Researcher: The target is the glycerol-3-phosphate responsive antiterminator from Bacillota, possibly just one domain of it, and the binder is a 63-residue minibinder.

Target sequence: MGDVFFKNIQENPVIAAVNNSENLKKAIESPSNIIFLLTGNIFNLSSMVNEIKRNNMEVYVHIDLIEGFSKDTVALDYINKNIKPNGIITTKSNLIRYAKNIGVFAIQRLFLIDSLSLETGVNSIKAIRPDAVEILPGVMPKITKIIHEKTSIPIITGGLILDKNDVIESLKAGAIGISTSKEDIWYM

Starting binder: MSKFEQRMSIINAFEFQIEVARDIGDRDLERLGEEYLAEYLRTEDPRIGDRFYRIFQDRLRQQ

Where does it sit?

Modeller: Its first and third helices meet the target's N-terminal helix and the loop after it, along with a stretch near the C-terminus that includes K164, I168, L171 and K172. Nothing here is measured in a lab: every structure and every outcome is a computed prediction.

Researcher: The starting binder is our reference, and the first variant combines D50H, L60Q and R61Y in helix 3. D50 hydrogen-bonds to target Q10, L60 rests on target L171 and K172, and R61 bonds to the backbone of target G174. Could this tighten the predicted hold?

Modeller: No, the predicted hold is far looser, with no reliable placement on the target. Three contacting residues change together, so none can be singled out.

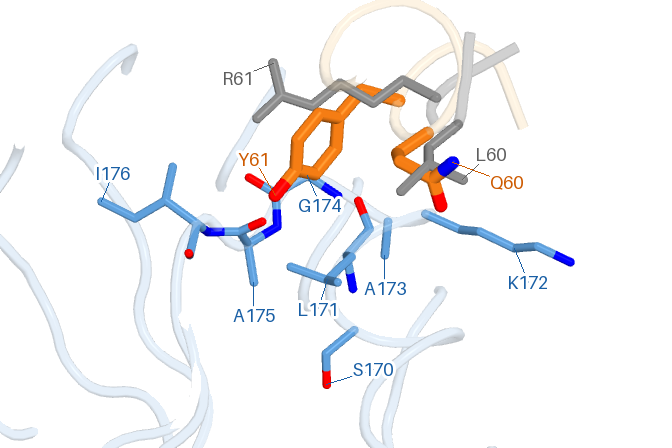
R61Y and L60Q laid onto the earlier pose near target L171, K172 and G174, with old side chains gray, new ones orange and target residues blue. Throughout, dashed lines are the polar contacts of just the one model drawn; some don't hold up in repeat predictions, and the text doesn't count them.

Researcher: Take L60M alone, replacing that leucine against target L171 and K172. Which way does predicted affinity shift?

Modeller: Upward, and this becomes the reference. Methionine keeps both contacts, although binder R61 loses its backbone bond. A flexible, nonpolar side chain may fit better against the leucine and the lysine's hydrocarbon stem.

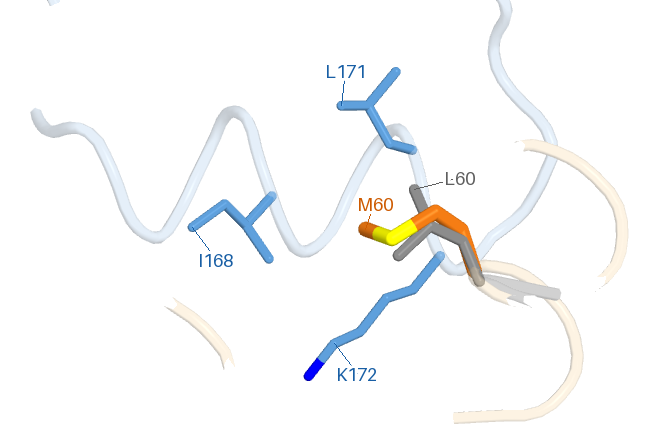
L60M beside target I168, L171 and K172.

Researcher: Next come E19H and I24E in helix 1, with R61Y. E19 grazes target K164, I24 lies against target I168, and R61 against target H148 and G174. Is predicted binding unchanged?

Modeller: No, it falls sharply. H19 only brushes target K164 and M188. E24 stays on I168 and forms a salt bridge with K172, while Y61 spreads over target K145, H148, A173 and G174 and hydrogen-bonds to E149. These added contacts do not explain the loss.

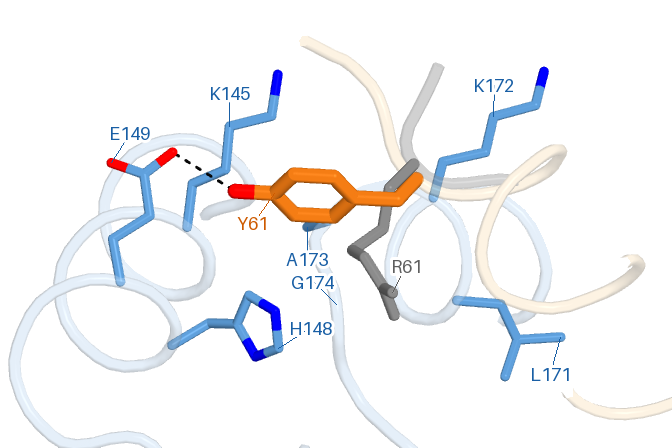
R61Y among target K145, H148, E149 and G174.

Researcher: Does D50T, replacing the aspartate bonded to target Q10, make a better or a worse binder?

Modeller: A worse one, by prediction. Threonine hardly reaches Q10 here, so the missing hydrogen bond is a plausible cause.

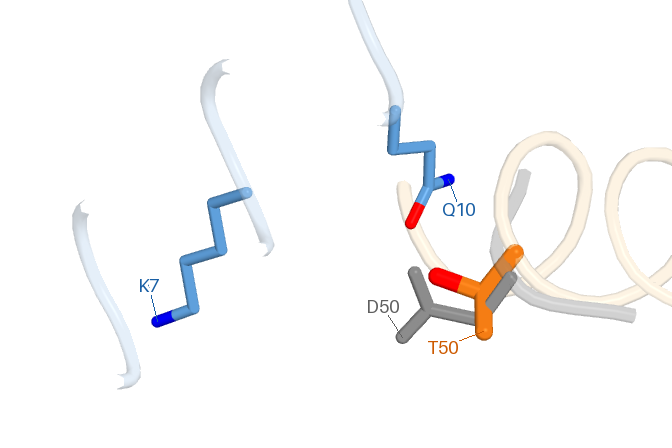
D50T near target K7 and Q10.

Researcher: Y53 in helix 3 lies against target Q10. Does Y53W show enhanced predicted affinity over the reference?

Modeller: No, diminished. Tryptophan still covers Q10, so the contacts offer no clear reason.

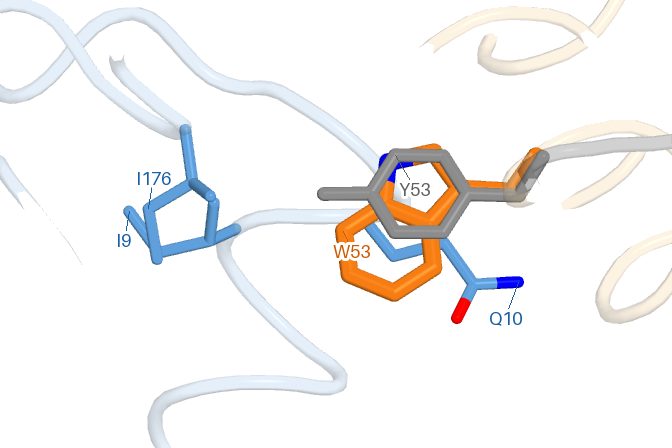
Y53W beside target I9, Q10 and I176.

Researcher: S9 in helix 1 touches target E11 and hydrogen-bonds to it. Could S9Y give a tighter hold?

Modeller: No, the modelled hold is looser. Tyrosine leans on E11 but loses the bond, apparently without gaining a polar partner in return.

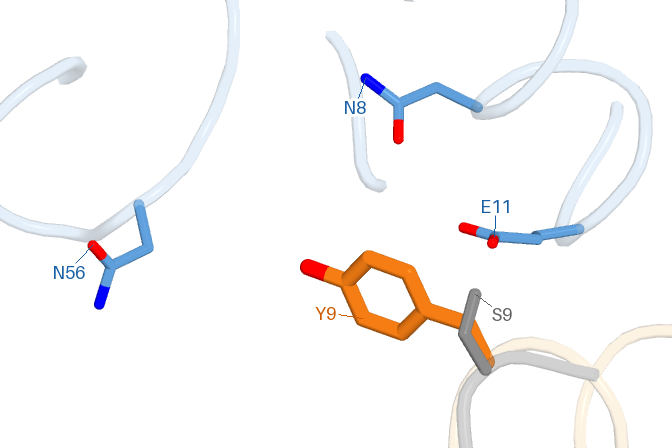
S9Y near target N8, E11 and N56.

Researcher: M1P changes the binder's first residue, which has no lasting contact with the target. Which direction does affinity take?

Modeller: Neither; predicted affinity is about the same, and the reference stays. Proline makes no lasting contact either, as might be expected away from the interface.

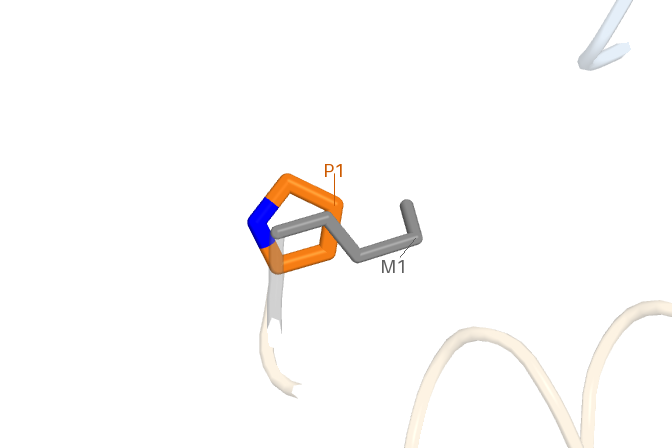
M1P, with no target residue close enough to be drawn.

Researcher: Y53S puts a serine in place of the ring lying on target Q10. Does that leave binding unchanged?

Modeller: No, predicted binding drops greatly, and the binder has no dependable pose. Serine is probably too small to replace the ring's broad surface.

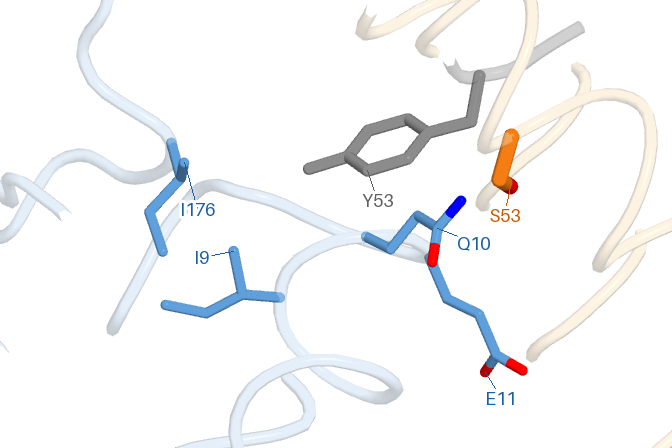
Y53S near target I9, Q10 and E11.

Researcher: G49, also in helix 3, only skims target Q10. Is G49H a better or a worse binder?

Modeller: Neither; it is predicted to be comparable and is not kept. Histidine touches and hydrogen-bonds to Q10, and binder F16 gains target L171, but binder I24 and R61 lose target I168 and G174 respectively. The gains and losses may cancel.

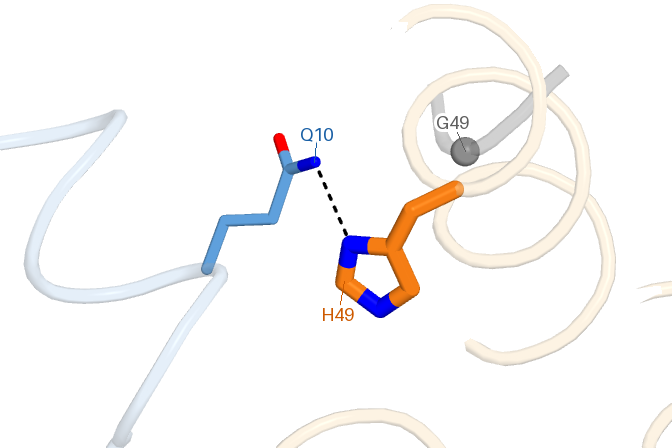
G49H beside target Q10.

Researcher: F16 in helix 1 nestles against target P13, V14 and M188. Does F16L enhance predicted affinity?

Modeller: No, it is greatly diminished, and no convincing complex emerges. Leucine is still hydrophobic, but it probably cannot span this nonpolar patch as the phenyl ring does.

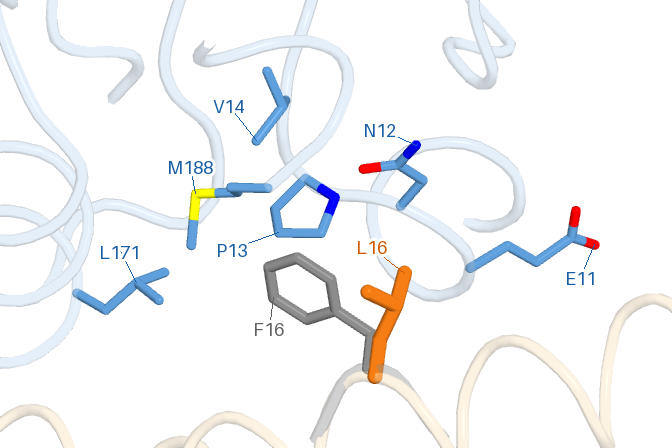
F16L laid onto the earlier pose near target P13, V14 and M188.

Researcher: Now D23T, I24G and Y53F together. D23 forms a salt bridge with target K164, I24 contacts target I168, and Y53 covers target Q10. Could the hold tighten?

Modeller: No, it is predicted to be much looser, with the binder's position uncertain. A charge, a hydrophobic side chain and a hydroxyl all disappear, and glycine can destabilize a helix. Any of these might contribute.

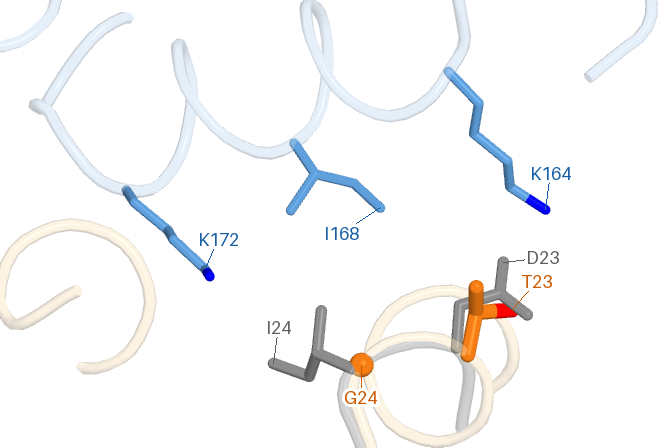
D23T and I24G laid onto the earlier pose near target K164, I168 and K172.

Researcher: Which way does Y53M, again replacing the tyrosine on target Q10, move affinity?

Modeller: Steeply downward in the prediction, with no trustworthy pose. Serine and methionine both fare much worse here than tryptophan, suggesting that a flat aromatic face suits the glutamine better than greasiness alone.

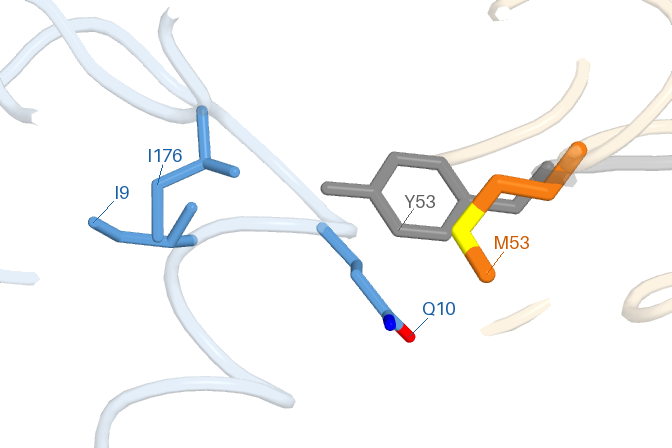
Y53M near target I9, Q10 and I176.

Researcher: F16V swaps the ring on target P13, V14 and M188 for a small branched side chain. Is binding unchanged?

Modeller: No, predicted binding falls a long way, and the binder cannot be placed with confidence. Valine is shorter even than leucine and less suited to a helix, so it likely leaves the patch unfilled.

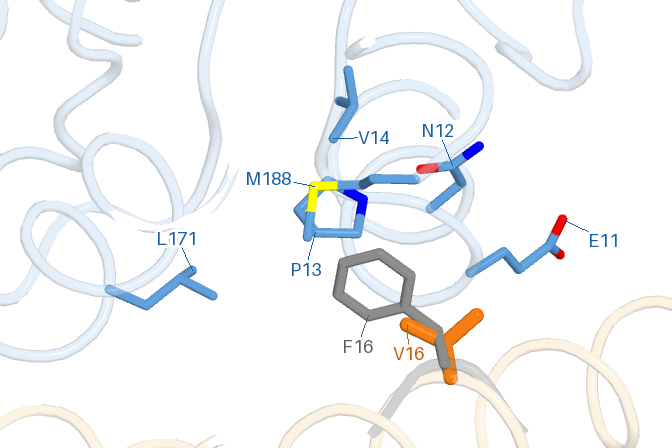
F16V laid onto the earlier pose near target P13, V14 and M188.

Researcher: S9R replaces the serine bonded to target E11. A better or a worse binder?

Modeller: A better one, as modelled, and it becomes the reference. Arginine touches target E11 and N33 and hydrogen-bonds to N8, N33 and the backbone of N56. Binder F16 also gains target L171, while R61 loses G174. A long, flexible hydrogen-bond donor seems to reach polar partners that serine and tyrosine miss.

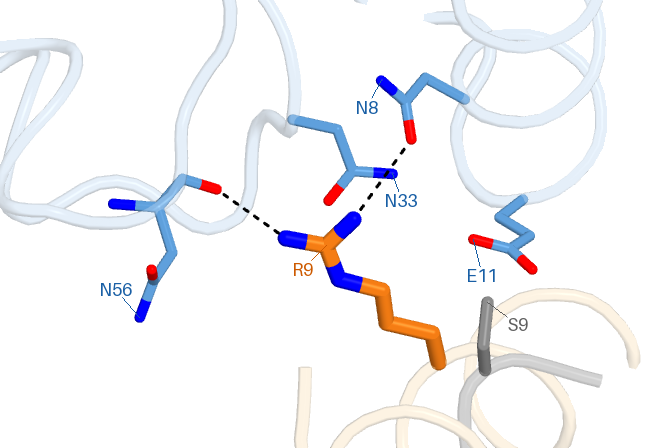
S9R among target N8, E11, N33 and N56.

Researcher: Q17 in helix 1 just brushes target Q10. Does Q17R show enhanced affinity?

Modeller: No, predicted affinity is comparable, so the reference stands. R17 bonds to the Q10 backbone, binder R9 pairs with target E11, and R61 regains G174. However, binder E19 loses a salt bridge with target K164, and F16 trades L171 for V14. This looks like a reshuffling without net gain.

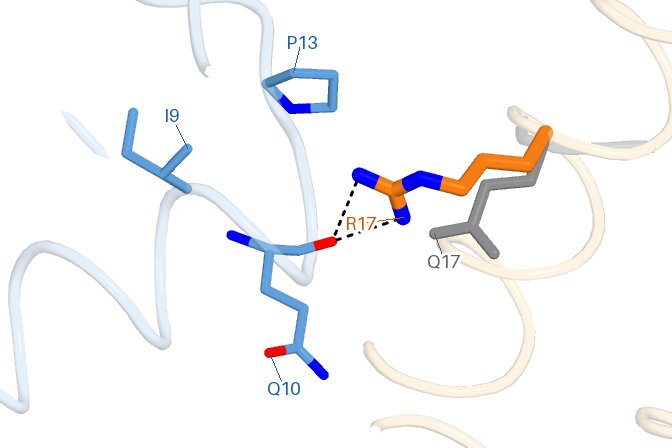
Q17R beside target I9, Q10 and P13.

Researcher: D50T returns, now with R9 present and D50 still bonded to target Q10. Could it tighten the hold?

Modeller: No, the predicted hold stays similar, and the change is not kept. This time threonine preserves the hydrogen bond to Q10. The two results suggest that the bond matters more than which residue supplies it.

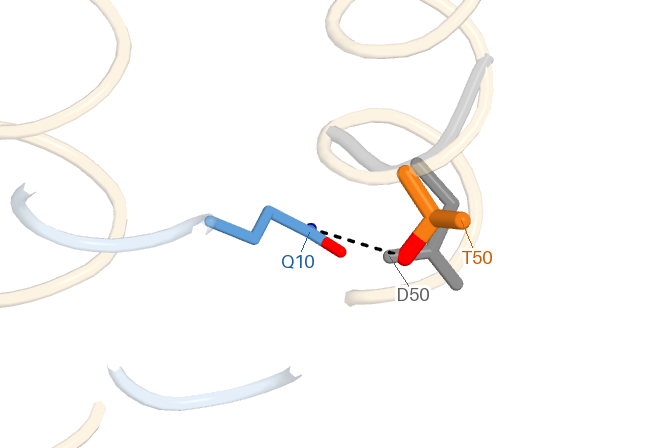
D50T beside target Q10.

Researcher: Consider A13G, Y53W and R61L together. A13 in helix 1 touches target E11, Y53 lies on target Q10, and R61 only grazes target H148, L171, K172, G174 and I176. Which way does affinity go?

Modeller: Upward in the prediction, making this the reference. G13 forms a backbone-to-backbone hydrogen bond with E11, W53 covers Q10, and L61 settles against H148. Binder N12 and Q17 gain bonds to the backbones of target E11 and Q10 respectively, while R9 loses its bond to N8 and F16 exchanges L171 for V14.

Removing alanine's methyl may let helix 1 approach more closely, but no single change can take the credit. Y53W alone was unfavorable in an earlier reference, so it may depend on its surroundings or simply be outweighed here.

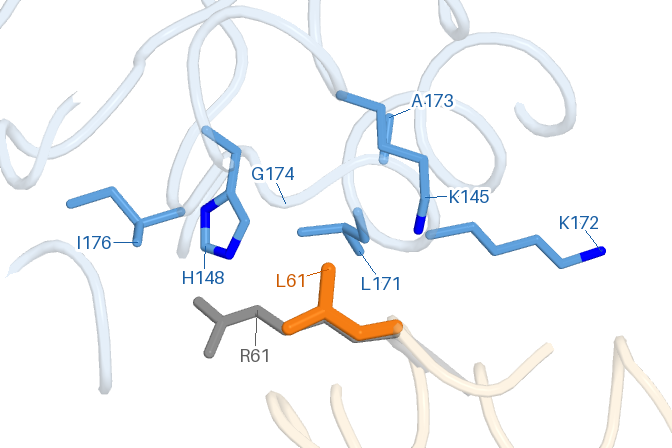
R61L near target K145, H148 and G174.

Researcher: In this reference, F16 contacts target P13, V14 and M188. Does F16L leave binding unchanged?

Modeller: No, predicted binding goes far down. Leucine leaves all three and touches target N12 instead, while binder D23 picks up target I168. Once again, the ring seems necessary to cover the patch.

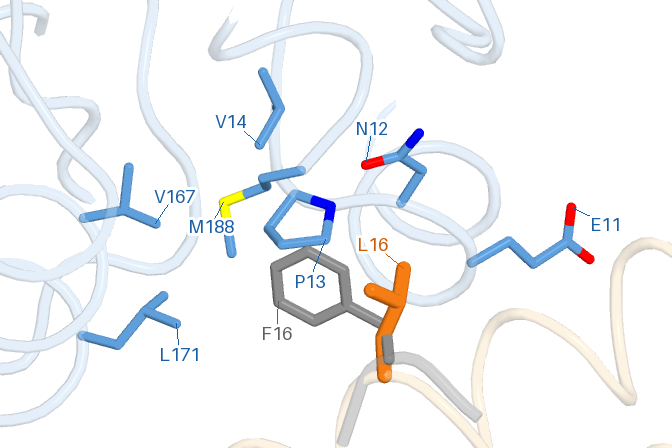
F16L near target N12, P13, V14 and M188.

Researcher: Which design is best overall?

Modeller: The one carrying S9R, A13G, Y53W, L60M and R61L. It is predicted to bind far better than the start, with a confidently modelled interface.

Final binder: MSKFEQRMRIINGFEFQIEVARDIGDRDLERLGEEYLAEYLRTEDPRIGDRFWRIFQDRMLQQ

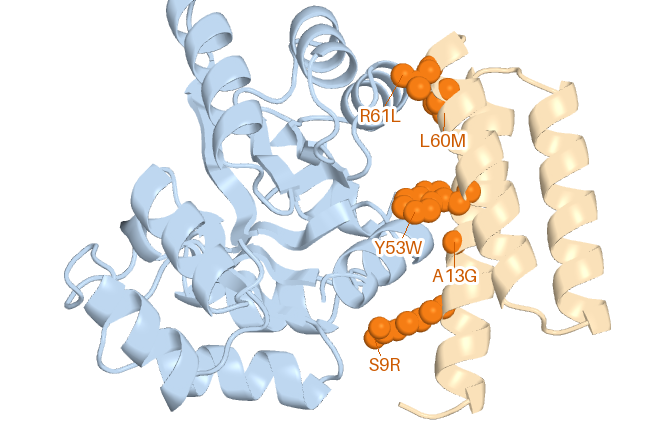
The final complex, with the target pale blue, the binder pale orange and side chains that differ from the start as orange spheres.

Researcher: What does this target want from a binder?

Modeller: The predictions favor two aromatic anchors: phenylalanine at binder position 16 on target P13, V14 and M188, and a ring at 53 over target Q10. Tyrosine beats tryptophan in the direct comparison, although the best design carries tryptophan. They also favor methionine at 60 against target L171 and K172, arginine at 9 reaching target N33 and N56, and a side chain at 50 that hydrogen-bonds to target Q10. In the final model, D50 also pairs with target K7.

Glycine at 13 and leucine at 61 are supported only as part of a combination. The salt bridge from binder D23 to target K164 persists, but is never tested alone.

The predictions argue against smaller aliphatic residues at 16, serine or methionine at 53, and tyrosine at 9. Extra contacts are not enough in themselves: new hydrogen bonds from positions 17 and 49 bring no predicted gain.